# Nanobody substitutions against a DUF86 domain-containing protein

The target is a DUF86 domain-containing protein from the Bacteroidota/Chlorobiota group.

Target sequence: MGKTVRFFLEHMLDQTGYLIEASRGMTKADFLADRTLRLAFERSLEIIGEAVAKIDDDFKAAHPDIPWRKMRGMRNVVAHVYWEVDHDILWHVVQHDVPVLHEQLKAVLASL

Starting nanobody, numbered sequentially along the chain: EVQLVESGGGLVQAGGSLRLSCVASGIDDDLDMMAWYRQPPGNERDWVATIFYGETFYADSVKGRFTVSRDNAKNTLYLQMNSLEPEDTATYYCWDFEDGIWGQGTLVTVSS

Predicted complex (target, then binder):
Amino acid sequence: MGKTVRFFLEHMLDQTGYLIEASRGMTKADFLADRTLRLAFERSLEIIGEAVAKIDDDFKAAHPDIPWRKMRGMRNVVAHVYWEVDHDILWHVVQHDVPVLHEQLKAVLASL
Amino acid sequence: EVQLVESGGGLVQAGGSLRLSCVASGIDDDLDMMAWYRQPPGNERDWVATIFYGETFYADSVKGRFTVSRDNAKNTLYLQMNSLEPEDTATYYCWDFEDGIWGQGTLVTVSS
């Protein structure tokens, strides 16, 4: 693999940016009613989790503020997403965790 | 190796209460991403409740009646079930999102 940590962080930043923009001004009811958007959000979180899996442990240990384990674990949450109630967890992560992660990723990328 | 063992199931009258336990072994982490599911006789497995990094989520059918909690010192996830109804009759399973594993289940029967 010739890909760098910067490559994976940039992909995570792209996905978090998408999630923020796509959810802008949206209510939870709108989200729950839009199956296509939910599938896109699920894929976005899967991409983030897979990127986390590719980042080495030494780098993760140097940036403990980033919730590496939570973001990696989101992949397993989305595997159960076809139950309507798992969409509440998805919505919660997009609304509360993703914006924080987005700013953290910008800061880390600026420090490289 | 991660293993989950549920206990505390049994026969209880409608209106009664029951506390289920899920003891996790082989997990070195806090119980940060865990859930309870249930499978009513002859039906598919339904989501009941999730704990996700200190936050809790509940299916509408159990909100206000069920409470999920954890004791990390004992590696145990709990489900407190109050105001039980016959439709709560099911085999209850705990689920670990991090490792993607189920327990073996504990049967709850609620009689009218």

All structures and binding effects described here are computed, and none has been tested experimentally.

## Loop positions around target Arg69 and Lys70

Our calculations indicate that changing binder Asp29 to Glu, in CDR1, is neutral toward complex formation, so the starting design remains the reference. Both acids lie against target Arg69 and form a salt bridge with it, suggesting room for the extra methylene.

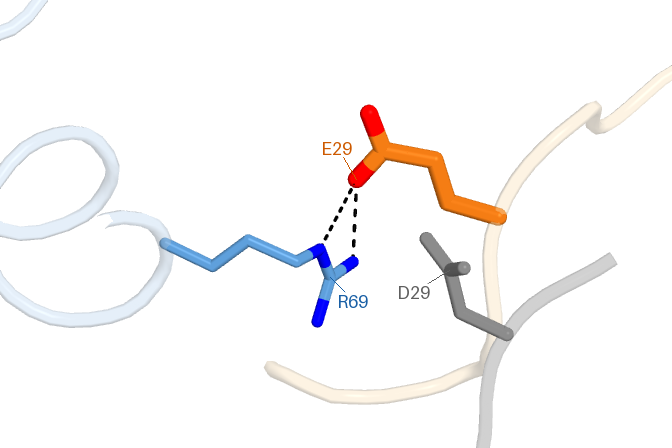
Asp29 to Glu beside target Arg69, with the old side chain gray, the new one orange and target residues blue. The close-ups each come from a single predicted structure, whose polar contacts are dashed; the text counts only contacts that most of the models share.

The modelled interface after Tyr58 to Leu, in the binder's CDR2, is plausibly as stable as before. Neither side chain makes lasting contact with the target.

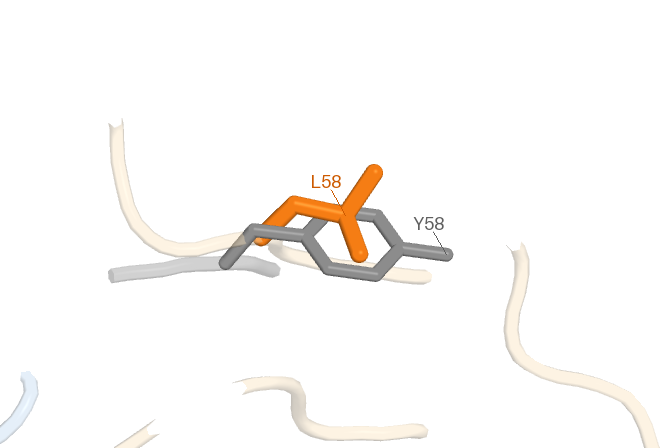
Tyr58 to Leu, with no target residue near enough to draw.

With binder Asp99 changed to Ala, in CDR3, predicted affinity holds. The aspartate only grazes target Asn76, and the alanine has no persistent partner, so little appears to be lost.

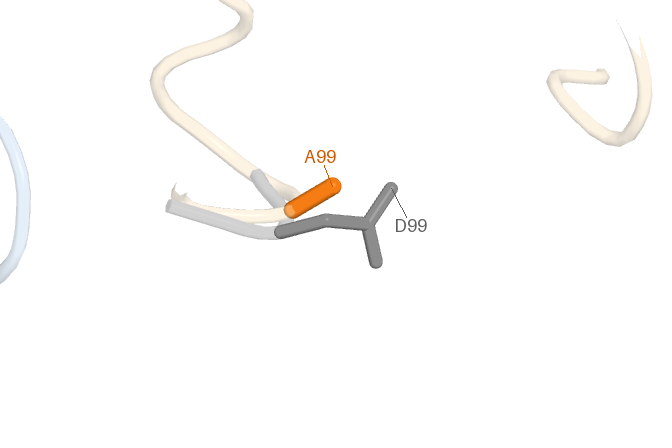
Asp99 to Ala, with no target residue within drawing range.

The Glu98 to Ala mutant, also in CDR3, is seemingly no different as a binder in the model. Glu98 forms a salt bridge with target Arg69 and a backbone hydrogen bond to target Asn76, whereas alanine rests against Arg69 and bonds through its backbone to target Arg72. Binder Asp29 also loses its bridge to Arg69, but binder Asp96 gains one, which may compensate.

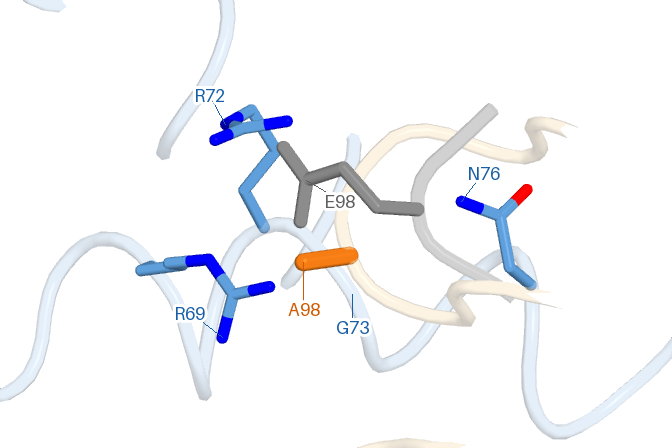
Glu98 to Ala with target Arg69, Arg72, Gly73 and Asn76.

With Tyr53 to Asn in the binder's CDR2, interaction with the target is expected to be unaffected. Tyrosine lies along target Lys70 and hydrogen-bonds to its backbone. Asparagine keeps the packing and bonds to both Lys70 and target Asp97, while binder Phe52 loses contact with target Lys70 and Met74. A small polar group evidently can serve here.

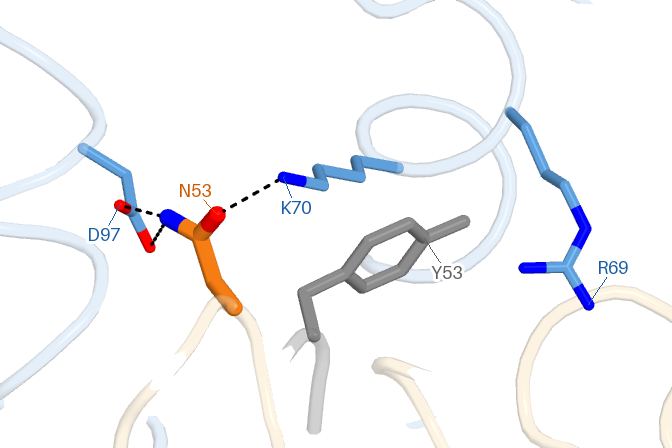
Tyr53 to Asn with target Arg69, Lys70 and Asp97.

Calculations indicate that Gly100 to Pro, in the binder's CDR3, neither helps nor hinders complex formation. Both residues just brush target Asn76, and the loop seems to accept proline's restricted backbone.

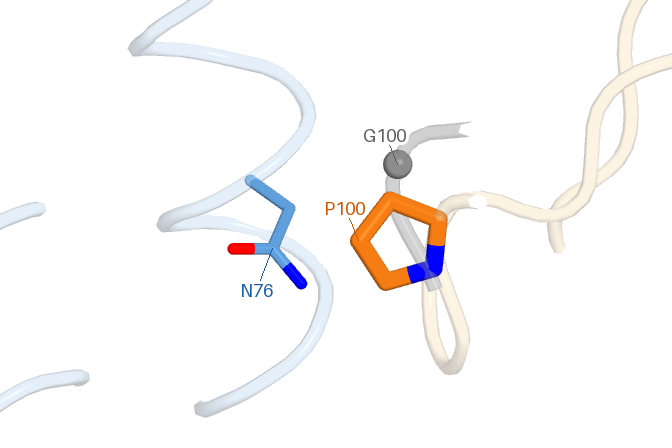
Gly100 to Pro beside target Asn76.

After binder Asp29 to Gln, the computed interface is plausibly about as stable as the reference. The amide still lies against target Arg69 but cannot form a salt bridge. Binder Tyr53 gains a hydrogen bond to that arginine and binder Glu98 packs against it, perhaps offsetting the loss.

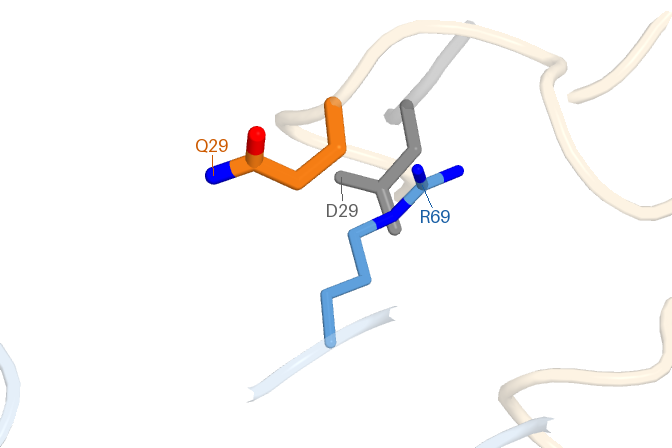
Asp29 to Gln beside target Arg69.

## CDR2 and the adjacent CDR1 loop

As a result of Phe52 to Arg in the binder's CDR2, predicted affinity decreases, and the substitution is dropped. Phenylalanine sits against target Lys70, Met74 and Val93, while the mutant cannot be placed reliably on the target. A positive charge probably suits this largely nonpolar patch poorly, especially beside a lysine.

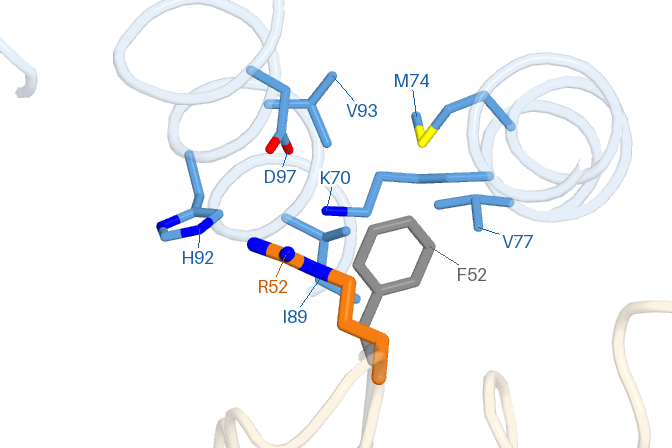
Phe52 to Arg, overlaid on the reference pose, with target Lys70, Met74, Val77, Ile89, His92, Val93 and Asp97.

Modelled with the target, the Tyr58 to Glu mutant seems to bind much like the reference. Binder residue 58 stays clear of the target, although binder Phe52 and Glu98 gain packing against target His92 and Arg69, respectively.

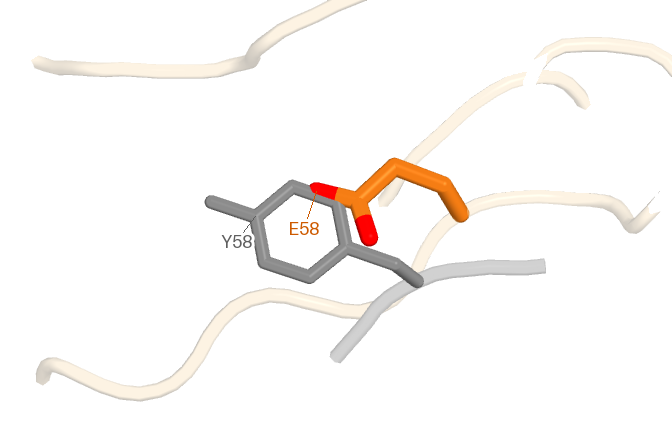
Tyr58 to Glu, with no target residue close enough to show.

Binder Tyr58 to Thr is likewise predicted to leave the interaction unaffected. Threonine finds no stable partner either, and the tolerance of nonpolar, acidic and polar side chains fits a position outside the interface.

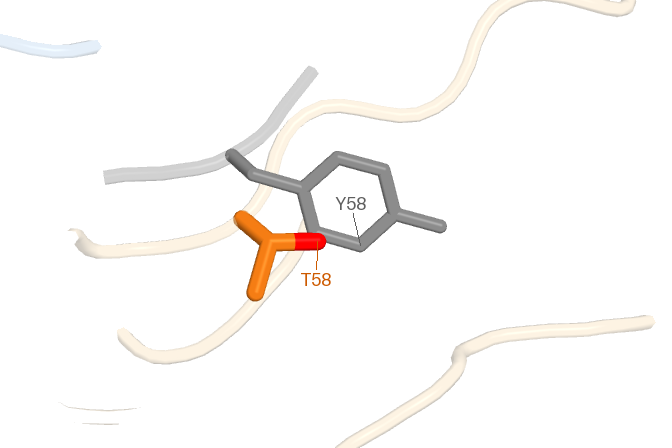
Tyr58 to Thr, with no target residue in drawing range.

Our calculations find binder Asp29 to Asn neutral toward complex formation. Asparagine makes only marginal contact with target Arg69, and binder Asp32 forms a salt bridge in its place. Across the position 29 mutants, the charge appears dispensable, possibly because Arg69 has other partners nearby.

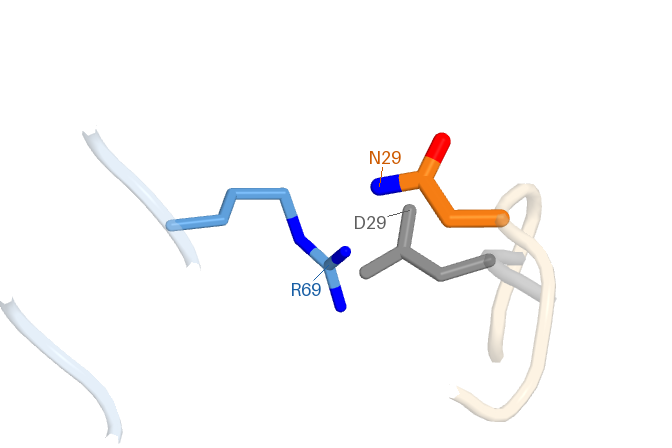
Asp29 to Asn beside target Arg69.

The modelled interface after binder Phe52 to Tyr is plausibly more stable, and this mutant becomes the reference. The ring gives up target Lys70 and Met74, keeps Val93, and now meets Ile89, His92 and Asp97, forming a hydrogen bond to Asp97. In CDR1, binder Asp30 gains a backbone hydrogen bond and Asp32 a salt bridge, both to target Arg69. Tyrosine probably succeeds by adding a polar anchor while preserving the aromatic packing that arginine cannot supply.

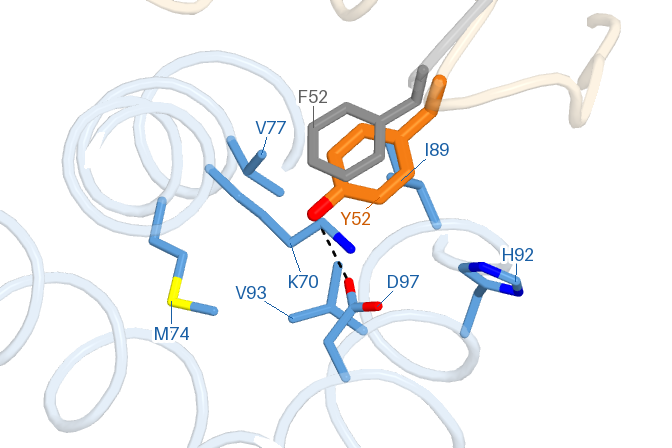
Phe52 to Tyr with target Lys70, Met74, Val77, Ile89, His92, Val93 and Asp97.

On this Tyr52 background, predicted affinity holds after Leu31 to Phe in the binder's CDR1. Neither side chain engages the target consistently. Binder Asp32 loses its bridge to target Arg69 and framework Trp102 gains contact with target Trp83, with no evident net effect.

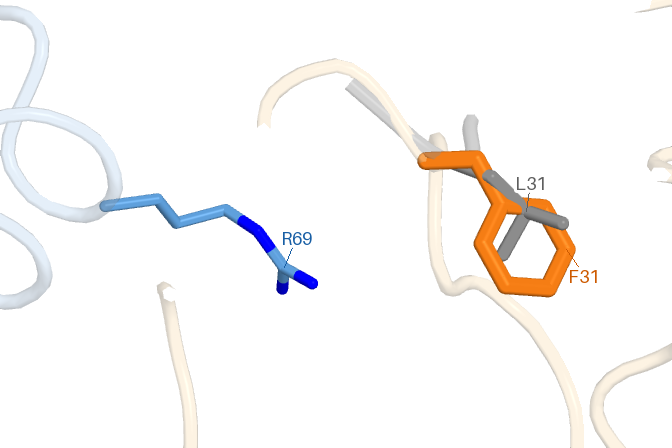
Leu31 to Phe near target Arg69.

## CDR3 beside target Asn76

The Phe97 to Leu mutant, in the binder's CDR3, is seemingly no different from the reference when modelled in the complex. Phenylalanine contacts target Asn76, Val77, His80 and Ile89, whereas leucine packs only against His80. Both keep a backbone hydrogen bond to Asn76, which may matter more than the ring, and binder Trp47 gains a hydrogen bond to His80.

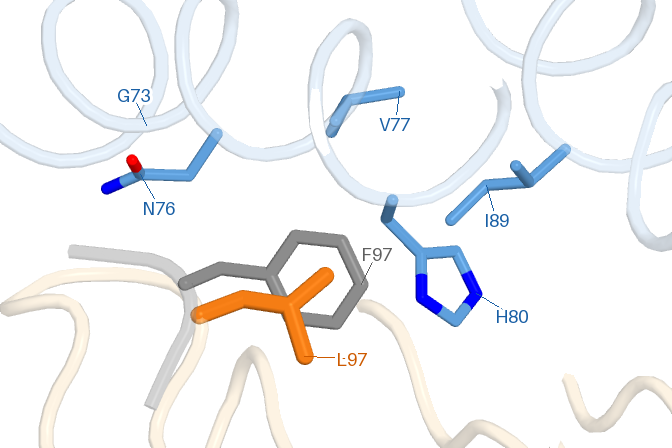
Phe97 to Leu with target Gly73, Asn76, Val77, His80 and Ile89.

With binder Gly100 changed to Lys, interaction with the target is predicted to be favored, and the new reference carries both Tyr52 and Lys100. Like glycine, lysine scarcely reaches target Asn76, so its own contacts do not explain the gain. Elsewhere, binder Met33 gains packing against target Val77, and framework Tyr37 meets target Val81 and hydrogen-bonds to its backbone. Binder Trp47 loses contact with target Asp86, and binder Glu98 loses its backbone bond to Asn76. The benefit may be indirect, through a shift in how the nanobody sits.

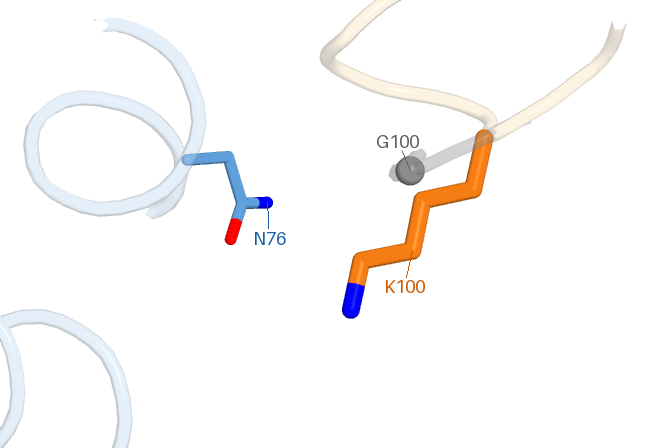
Gly100 to Lys beside target Asn76.

## Nonpolar contacts along the target's helices and loop

Our calculations indicate that Met33 to Phe, in the binder's CDR1, disfavors complex formation, and methionine is kept. Both side chains lie against target Gly73 and Val77, so the contacts alone do not account for the decline. A rigid ring may fit this helical surface less well than a flexible chain.

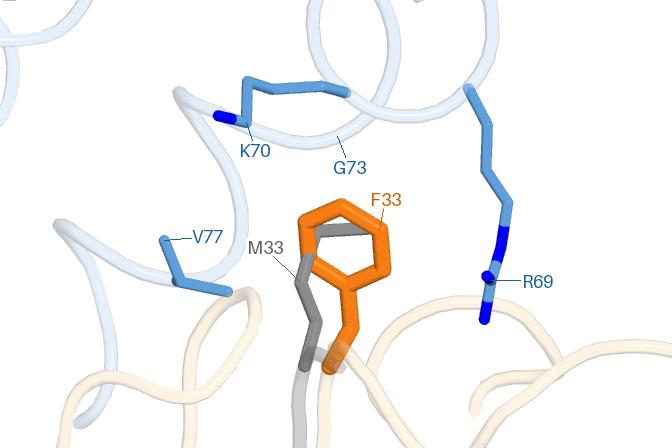
Met33 to Phe with target Arg69, Lys70, Gly73 and Val77.

After Phe57 to Met in the binder's CDR2, the computed interface is plausibly far less stable, and the reference stands. Phenylalanine covers target Asp88, Ile89 and His92, but the mutant yields no dependable binding pose. Since methionine is also hydrophobic, the ring's broad, flat shape is probably what this patch requires.

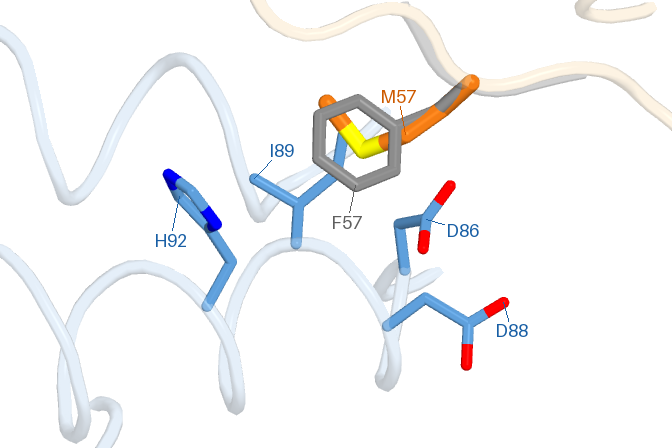
Phe57 to Met, overlaid on the reference pose, with target Asp86, Asp88, Ile89 and His92.

As a result of Trp95 to Ser in the binder's CDR3, predicted affinity falls sharply, and tryptophan is kept. The indole rests against target Val81, while serine makes no sustained contact. Binder Asp30 and Asp32 also lose their bonds to target Arg69, and binder Met33 trades target Val77 for Arg69. New contacts between binder Tyr37 and target His80 do not make up the difference. These scattered changes suggest that the tryptophan helps set the orientation of the whole nanobody.

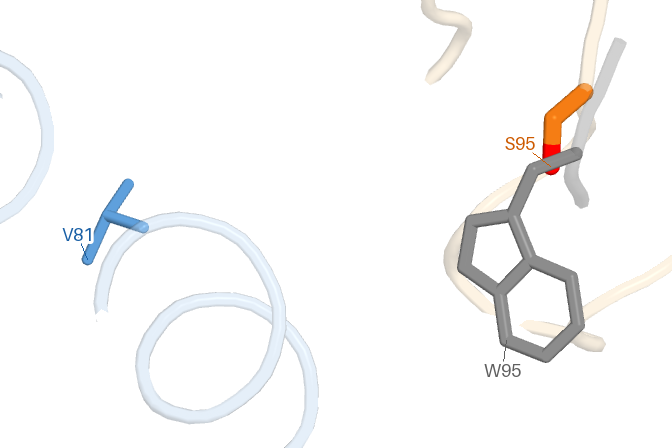
Trp95 to Ser beside target Val81.

## The resulting interface

The best design combines Phe52 to Tyr with Gly100 to Lys. It is predicted to bind far better than the starting nanobody, with moderate confidence in the modelled interface.

Final sequence: EVQLVESGGGLVQAGGSLRLSCVASGIDDDLDMMAWYRQPPGNERDWVATIYYGETFYADSVKGRFTVSRDNAKNTLYLQMNSLEPEDTATYYCWDFEDKIWGQGTLVTVSS

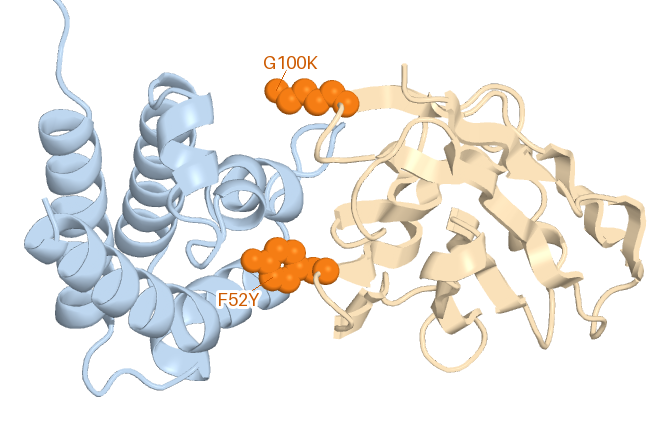
The final complex, with the target pale blue, the binder pale orange and side chains that differ from the start as orange spheres.

The predictions favor aromatic CDR2 side chains against the target's helical face. Binder position 52 does best with tyrosine, which packs against target Val77, His92 and Val93 and hydrogen-bonds to Asp97, while binder Phe57 covers target Asp88, Ile89 and His92. They also favor a flexible methionine at binder position 33, over target Gly73 and Val77, and a bulky tryptophan at position 95, which joins framework Tyr37 and Trp102 around target Val81. Lysine is preferred at binder position 100, although its role is uncertain.

Target Arg69 pairs with binder Asp29, Asp32 and Glu98, but the individual acids tested appear replaceable. Binder positions 31, 53, 58, 97 and 99 also tolerate the substitutions tried. The models argue against a positive charge at binder position 52, a rigid ring at 33, and the loss of the aromatic side chain at 57 or 95.